# Shaping a nanobody interface against a yippee-like protein

The nanobody covers a surface of the target, a yippee-like protein from Dimargaritaceae, where strands bearing two tyrosines meet loops containing cysteine, histidine and methionine.

Target sequence: MGMKHKVYMDPKAVYSCSHCETHFTVQSELVSKNFTGRHGAAYLFHTVANVYDGKPCERTMLTGDHIVCDLYCMGCMHIVGWKYIKAFTKTEKYKENKSILEISILNRPRK

Starting nanobody: EVQLVESGGGLVQPGGSLRLSCAASGRTSSIMRMGWFRQAPGQEREFVALIEWSDGSTDYSDSAKGRFTISRDNAKNTVYLQMNSLKPEDTGVYFCAAGTLRPKSRAYWGQGTQVTVSS

Computed backbone of the complex, before any changes:
């Protein structure tokens, strides 16, 4: 078994990897559901665990230029989203240091 | 199944160099990326470097950037980590990992190889 993650959470509150069930974050960390990734809907979170950051790259988005890094699942090494490092437009700065997870690769909390 | 075997660890003085190898065998055609991670005693395993299998592109952690280089030998399904300018804080067990294209699968991990940087 690989690295053991320290964050064990109530399954009703957890967002996890659809490939390997690694726990990423909880519902209380959700900032916004109003995002779009490469593969459909995406959610913005305050913090995400059990991922590693790729290299920072400048990306031009509909909302302006940003510096982001891809996020990789620690459990399966699949890309699961990105982290905002810098937003060059003042109205977009609330995104800095927050992370996007793409819904197509998430198990969402159970109801 | 993919099996990963690391080698090349050892004891080295600060400022020295080591080259780690990771040989992949088994169902290697599904590998999408490989990487190196490390774990010091009492610490969580941390990312060091990765290489994309499709285009050879690489990423590094901040602590590795400029000192470590990940590379691959396409013919041998082997990745390497060249570690230069080693520091005592680089001490730990270095693990090779392979992510695959198979759905519902976890990454494969090697057994680890010890790197000790000490005078």
């Amino acid at each position: 078994m690989g690295m053991k993650h320290k964050v064990y959470m109530d399954p009703k509150a957890v967002y996890s990897c659809s490939h390997c069930e690694t726990h990423f974050t909880v519902q209380s960390e959700l900032v916004s559901k109003n995002f779009t990734g490469r593969h459909g809907a995406a959610y913005l979170f305050h913090t995400v665990a059990n991922v590693y950051d790729g290299k920072p790259c400048e990306r031009t988005m509909l909302t302006g230029d940003h510096i982001v890094c891809d996020l990789y699942c620690m459990g399966c090494m699949h890309i699961v989203g990105w982290k905002y490092i810098k937003a060059f437009t003042k109205t977009e700065k609330y995104k800095e240091n927050k992370s996007i997870l793409e819904i197509s690769i998430l198990n969402r909390p159970r109801k | 199944e993919v099996q990963l075997v690391e080698s090349g660890g050892g004891l080295v003085q600060p400022g020295g160099s080591l080259r780690l190898s990771c040989a992949a065998s088994g169902r290697t055609s599904s590998i999408m990326r490989m990487g190196w991670f490390r774990q010091a005693p009492g610490q969580e395993r941390e990312f060091v470097a990765l290489i994309e299998w499709s285009d050879g592109s690489t990423d590094y952690s901040d602590s590795a950037k400029g000192r470590f280089t990940i590379s691959r030998d396409n013919a041998k399904n082997t990745v390497y980590l060249q570690m230069n300018s080693l520091k005592p804080e680089d001490t730990g067990v270095y693990f090779c990992a392979a992510g695959t294209l198979r759905p519902k699968s976890r990454a494969y991990w090697g057994q680890g190889t010890q790197v000790t940087v000490s005078s």

Numbering runs sequentially along each chain and follows no antibody scheme. At the outset, the binder's CDR1 lies against target Y72, M77 and H78, CDR2 against G54, K55 and Y72, and CDR3 along C20 and G75 to H78. Its framework covers target M3 and Y52.

All structures and effects described here are computed, and none has been confirmed experimentally. Each variant is built on, and compared with, the best design so far, called the reference. Substitutions are always in the binder.

## 1. A98M and S105G

In CDR3, A98 grazes target M77, and S105 lightly touches target H19, C20 and C76. Compared with the starting design, A98M with S105G produces tighter predicted binding, and both are carried forward. M98 still only grazes M77, whereas G105 forms a backbone-to-backbone hydrogen bond with H19. Glycine's flexibility may let the chains approach, although neither substitution is tested alone.

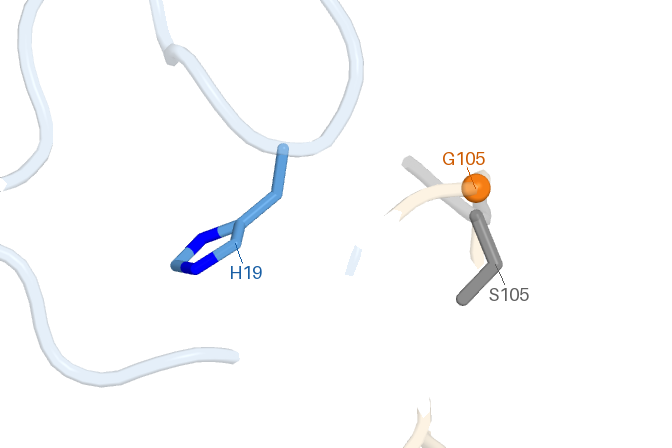
S105G beside target H19, with the old side chain in gray, the new residue in orange and the target in blue. Only one of the repeated predictions is pictured each time, with dashes for its possible hydrogen bonds; the description keeps to bonds found in a majority of the models.

## 2. D59P, R102L and P103F

D59 in CDR2 rests against target G54 and K55, hydrogen bonding to the K55 backbone. In CDR3, R102 brushes target H78 and P103 brushes target H19. In this variant, the modelled association is far weaker than in the reference. No reliable pose emerges, so contacts cannot explain the loss, though adding one proline and removing another could disturb both loops.

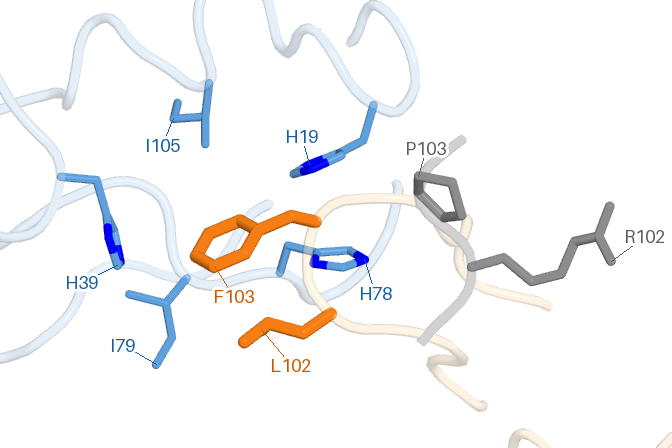
P103F and R102L, overlaid on the reference pose near target H19 and H78.

## 3. D59E, P103G and G105L

These substitutions replace D59, beside target G54 and K55, and two CDR3 residues at target H19: the loosely touching P103 and the hydrogen-bonded G105. With all three in place, predicted binding falls steeply. The nanobody cannot be placed with confidence, leaving the cause open. Crowding by leucine at a close backbone approach is one possibility.

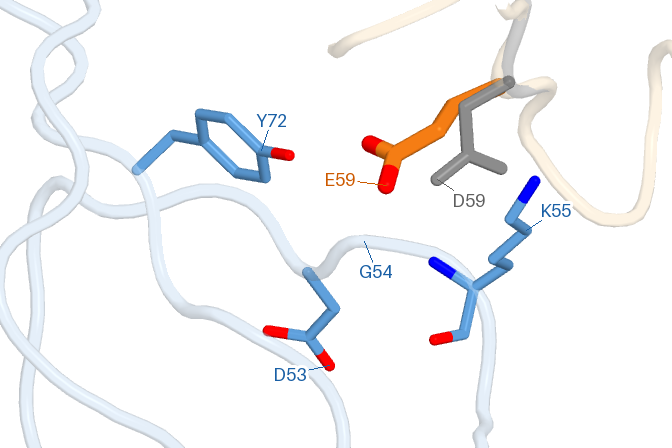
D59E, overlaid on the reference pose near target D53, G54, K55 and Y72.

## 4. R102K and R106D

In CDR3, R102 skims target H78, while R106 hydrogen bonds to the backbone of target C20 and lies against G75. Engineered into the reference, R102K and R106D are predicted to loosen binding greatly. There is no dependable pose to inspect. The charge reversal at 106 is the more drastic change and the likelier cause, but it is not isolated.

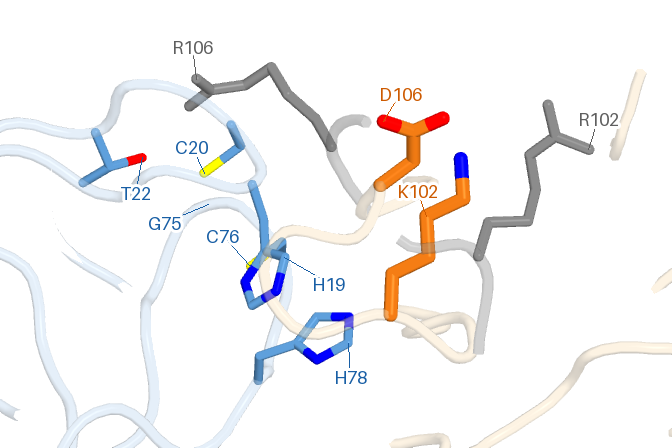
R106D and R102K, overlaid on the reference pose near target C20, G75 and H78.

## 5. T58S, D59E and G99L

In CDR2, T58 grazes target K55, which D59 contacts along with target G54. G99 in CDR3 just reaches target C76 and M77. Against the reference, this variant loses heavily on predicted affinity. Its placement is too uncertain to yield contacts. D59E has now appeared in two large losses, but each also replaces a CDR3 glycine with leucine.

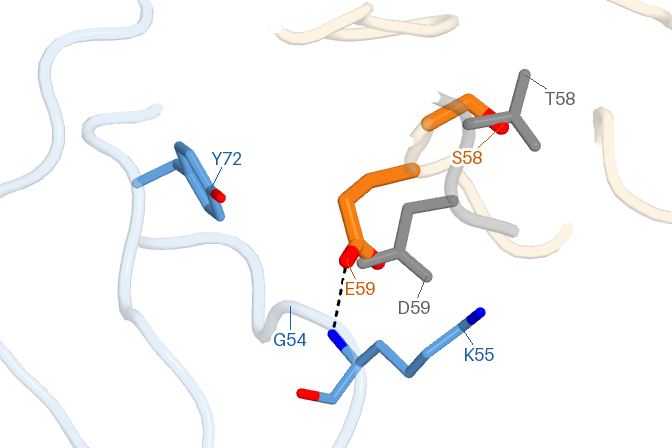
D59E and T58S with target G54, K55 and Y72.

## 6. D59N

D59N exchanges the carboxylate beside target G54 and K55 for a neutral amide of similar size. When it is applied, binding is expected to strengthen, and the variant becomes the reference. N59 stays against G54 but hydrogen bonds to the backbone of target D53 instead of K55. Elsewhere, binder R45 gains packing against target M74, and the binder's R102 backbone bonds to target H78. Unlike aspartate, asparagine can donate a side-chain hydrogen bond, and it brings no negative charge near D53. Either property could explain the gain.

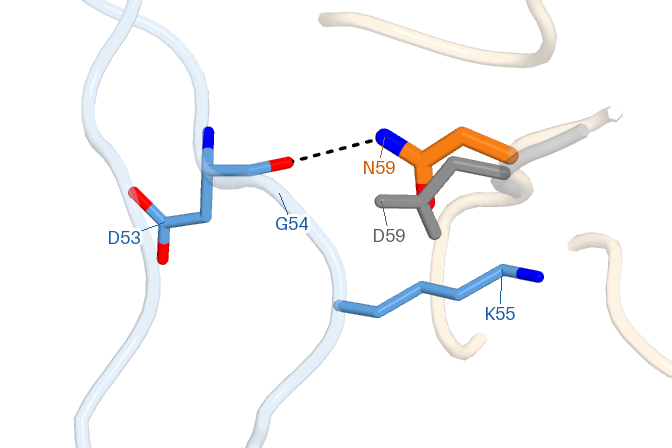
D59N with target D53, G54 and K55.

## 7. M32F, L50P and N59W

M32 in CDR1 lies against target M77 and H78. In CDR2, L50 now touches target Y52 and M77, and N59 engages target D53 and G54. Together, the three substitutions produce tighter computed binding than the reference, and all are kept.

F32 retains both of the methionine's partners, and P50 keeps only Y52. W59 preserves the D53 backbone bond while spreading across target G54, K55 and Y72. Binder R33 gains a hydrogen bond to target Y52, and framework F37 and F47 gain packing against target M77 and D53, respectively. Backbone bonds from binder T58, T100 and R102 disappear. Broader aromatic packing plausibly outweighs these losses, but the credit belongs to the set.

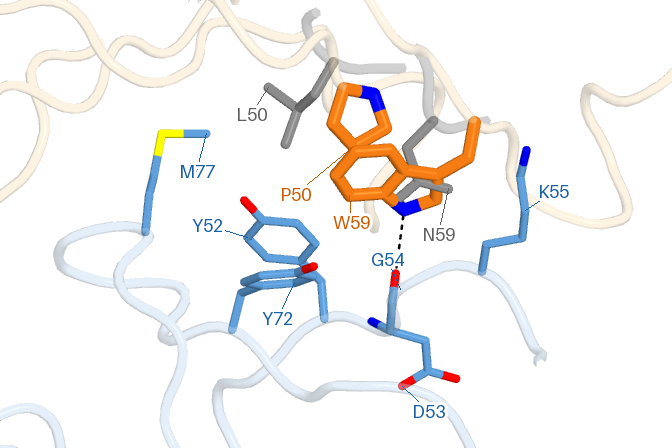
N59W and L50P with target Y52, D53, G54, K55, Y72 and M77.

## 8. F32D, K104R and G105S

F32 covers target M77 and H78. In CDR3, K104 bonds to the backbone of target S18 and leans on target H19, the backbone partner of binder G105. In this variant, the predicted association is weaker than in the reference. R104 and S105 maintain hydrogen bonds to that loop, but D32 hardly reaches H78, and binder R33 loses its bond to target Y52. Lost nonpolar packing at 32 seems the likeliest cause.

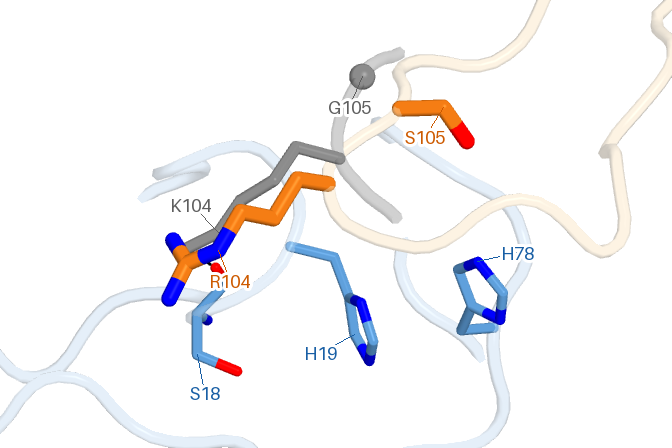
G105S and K104R with target S18 and H19.

## 9. W59Q and G105L

W59 spans target D53 to K55 and Y72, while G105 pairs with the backbone of target H19. With W59Q and G105L in place, modelled binding falls sharply. The pose shifts: Q59 keeps the D53 hydrogen bond without the ring's packing, and the L105 backbone bonds to target H78 instead of H19. Binder F32 also loses H78. Disturbing two anchors at once probably lets the nanobody slide.

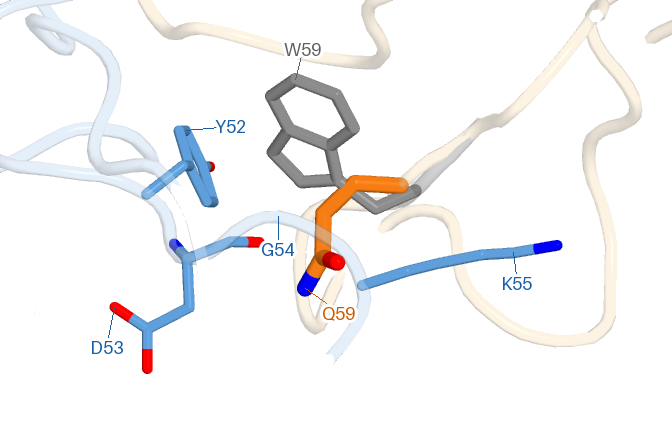
W59Q near target Y52 to K55, with the reference binder overlaid on the variant's pose.

## 10. F32V, W59E and K104S

F32 sits on target M77 and H78, W59 on target D53 to K55 and Y72, and K104 on target S18 and H19. Introduced into the reference, these substitutions loosen predicted binding severely. In a displaced pose, V32 has no lasting contact, E59 lies against target Y52, and S104 only skims H19. Smaller side chains in all three CDRs probably remove too much packing.

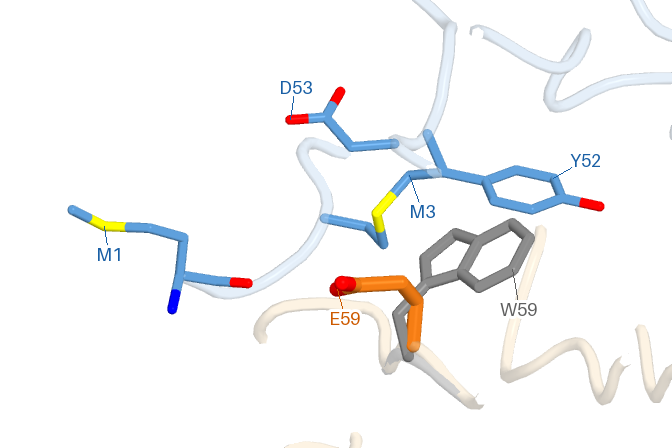
W59E near target M3, Y52 and D53, with the reference binder overlaid on the variant's pose.

## 11. R33K and P50L

R33 in CDR1 lies against target Y72 and M77 and hydrogen bonds to Y52 and the M77 backbone. P50 also touches target Y52. Against the reference, the variant loses by a wide margin on computed affinity. K33 keeps both hydrogen bonds, and L50 regains M77. However, neither K33 nor binder W59 packs against Y72, and binder K104 loses its bond to target S18. Uncovering Y72 may be the cost, with either substitution responsible.

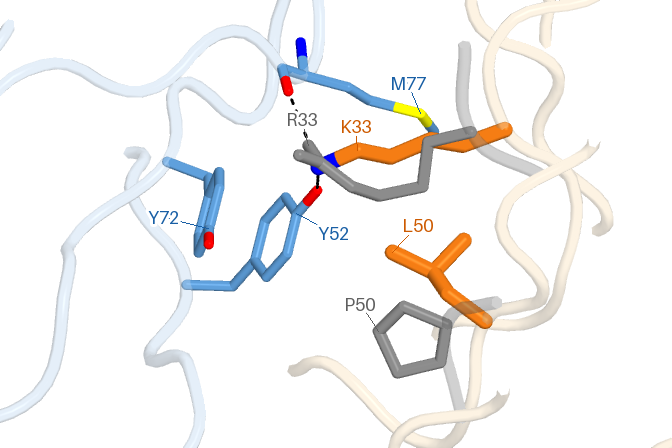
R33K and P50L with target Y52, Y72 and M77.

## 12. G105A

G105A adds a methyl group where CDR3 pairs with the backbone of target H19. When it is applied, predicted binding should persist essentially unchanged, and the reference keeps glycine. A105 still bonds to H19 through its backbone, which suggests that a small side chain fits and that glycine's flexibility is not essential.

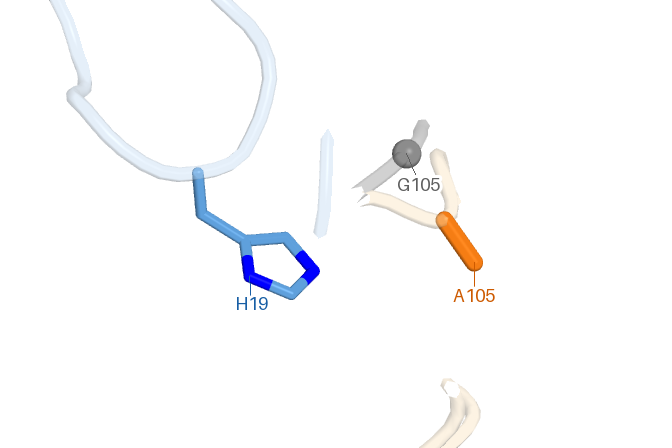
G105A with target H19.

## 13. F32Y and R106L

F32 contacts target M77 and H78, and R106 hydrogen bonds to the backbone of target C20. Compared with the reference, F32Y with R106L produces much looser predicted binding. Y32 keeps only H78, and L106 touches C20 with a side chain that cannot hydrogen bond. The binder's T100 backbone regains its bond to H78, apparently too little to compensate. Either substitution could account for the decline.

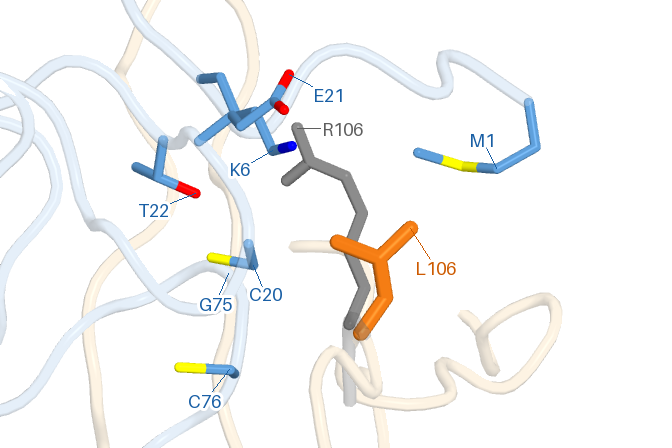
R106L with target residues including C20, T22, G75 and C76.

## 14. R33I

R33I removes the arginine that bonds to target Y52 and the M77 backbone while resting on Y72 and M77. In this variant, the computed association is weaker than in the reference. I33 preserves the packing but makes neither hydrogen bond, and binder P50 leaves Y52. New contacts from binder E44, E52 and W109 to target H5, Y72 and M77, respectively, do not make up the difference. Arginine's polar tip therefore appears to matter.

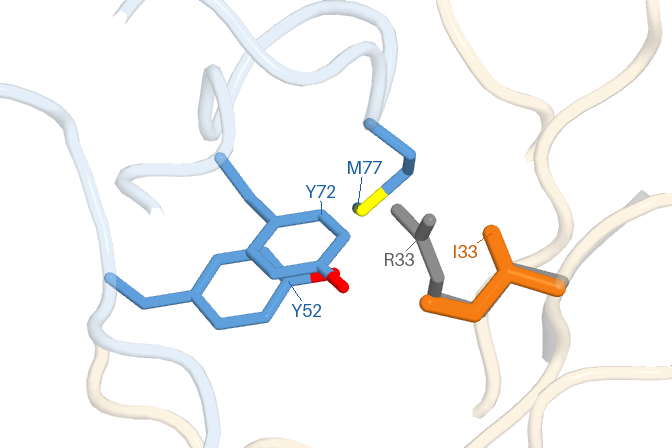
R33I with target Y52, Y72 and M77.

## 15. F32P

F32P replaces the CDR1 ring that covers target M77 and H78. With proline in place, predicted binding falls a long way. P32 makes no persistent contact, and binder R33, F47 and K104 lose interactions with target Y52, D53 and H19, respectively. Beyond removing the ring, proline may distort the loop, which would explain such widespread changes.

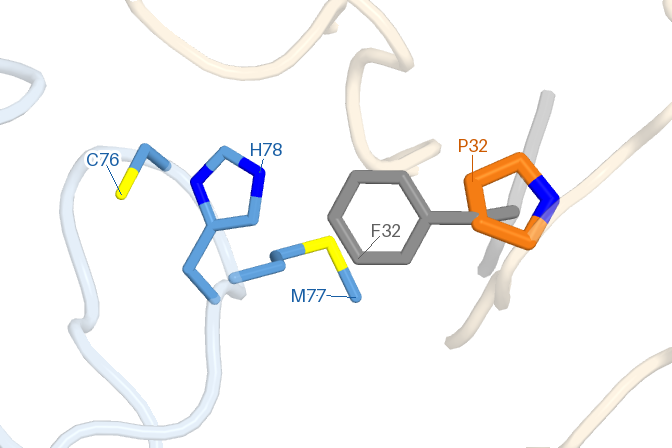
F32P with target C76, M77 and H78.

## 16. F32Y, T100I and R106A

F32 rests on target M77 and H78, T100 in CDR3 grazes H78, and R106 bonds to the backbone of target C20. Built into the reference, the substitutions are expected to loosen binding greatly. Y32 touches M77 and hydrogen bonds to the backbones of target C76 and M77, but I100 has no stable partner and A106 scarcely reaches C76. Both tyrosine variants also remove R106, so the two effects cannot be separated.

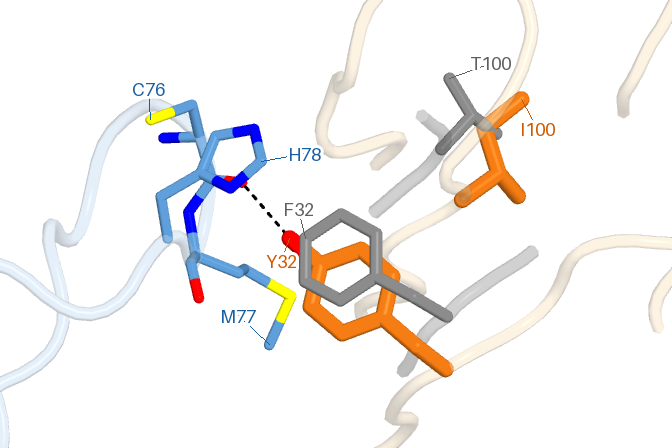
F32Y and T100I with target C76, M77 and H78.

## 17. R33W and P103H

R33 bridges target Y52, Y72 and M77, whereas P103 only brushes target H19. Against the reference, this variant loses badly on predicted affinity. No trustworthy pose is available to explain why. A rigid indole may not fit where the slender arginine does, though losing the CDR3 proline could also contribute.

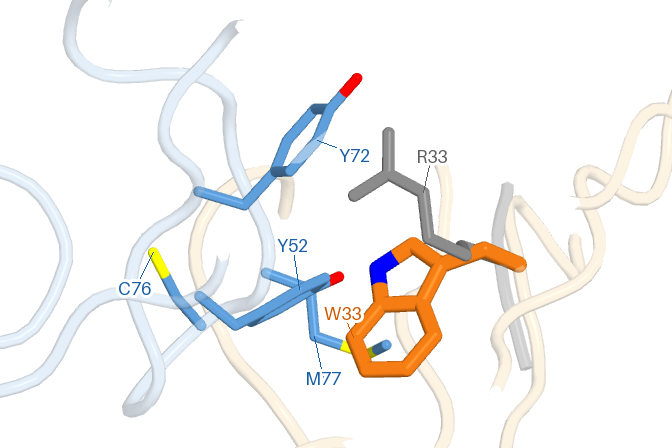
R33W, overlaid on the reference pose near target Y52, Y72 and M77.

## 18. F32D, G99P and R102K

F32 covers target M77 and H78, G99 lightly touches target C76 and M77, and R102 has no regular partner. When these substitutions are applied, binding is predicted to weaken. P99 settles against M77 and binder W59 reaches target P56, but neither D32 nor K102 holds a contact. Target Y52 loses its bond to binder R33 and its packing with P50. The new contacts seemingly cannot replace those lost.

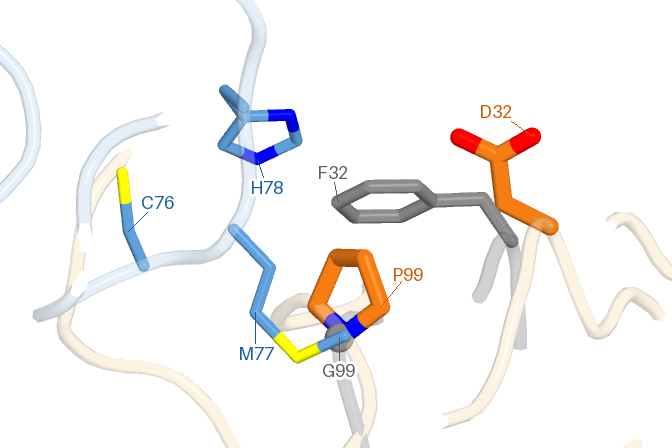
G99P and F32D with target C76, M77 and H78.

## 19. M34L and W59I

M34 in CDR1 grazes target M77, while W59 bonds to target D53 and covers G54, K55 and Y72. Relative to the reference, the pair produces far looser modelled binding. L34 still grazes M77, but the pose shifts, I59 lies against target Y52, and binder F32 leaves target M77 and H78. Losing tryptophan is the likelier cause, since isoleucine offers neither a broad ring nor a side-chain hydrogen bond donor.

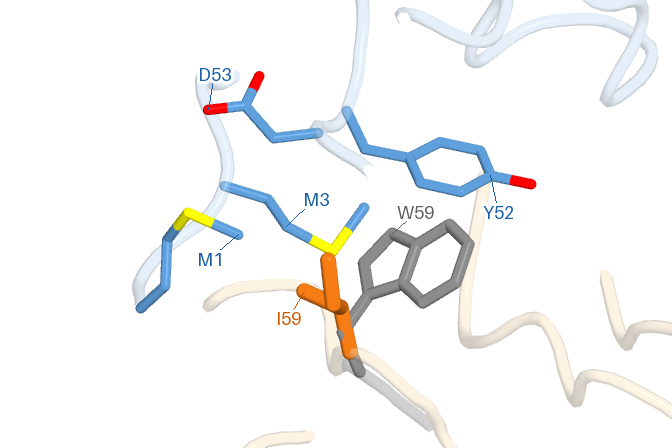
W59I near target M3, Y52 and D53, with the reference binder overlaid on the variant's pose.

## The resulting design and the target's preferences

The best design is variant 7, which carries M32F, L50P, D59W, A98M and S105G relative to the start. It is predicted to bind far better than the starting nanobody, with a confidently modelled interface.

Final sequence: EVQLVESGGGLVQPGGSLRLSCAASGRTSSIFRMGWFRQAPGQEREFVAPIEWSDGSTWYSDSAKGRFTISRDNAKNTVYLQMNSLKPEDTGVYFCAMGTLRPKGRAYWGQGTQVTVSS

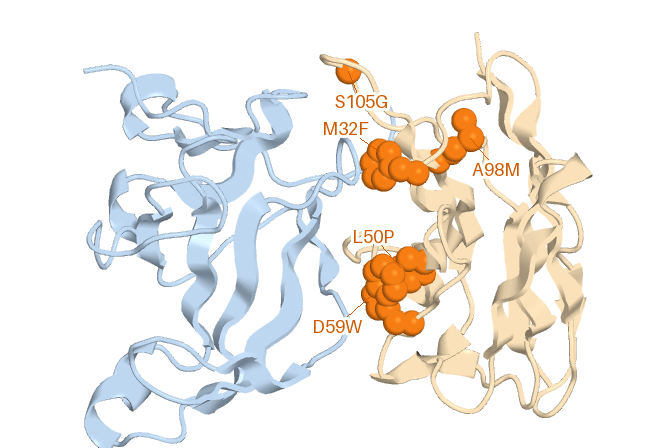
The whole final complex, with the target in pale blue, the binder in pale orange and side chains that differ from the start as orange spheres.

The predictions favor a binder that packs around target Y52, Y72 and M77 while hydrogen bonding to the nearby backbone. At binder position 32, they favor phenylalanine over target M77 and H78. At 33, they favor arginine, which combines packing with polar bonds. At 59, asparagine improves on aspartate, and the best design has tryptophan, which keeps the bond to target D53 and covers more surface. Binder P50 and framework F37, R45, F47 and F95 complete the packing, although the framework is never varied.

In CDR3, the favored arrangement has binder K104, G105, R106 and A107 bonding to the backbones of target S18, H19, C20 and G75, respectively. Position 105 accepts glycine or alanine.

The clearest substitutions to avoid are F32P and R33I, each unfavorable alone. The predictions also disfavor small or acidic residues at 32, replacement of W59, P103 or R106, and leucine at 105, although that evidence comes only from combined substitutions.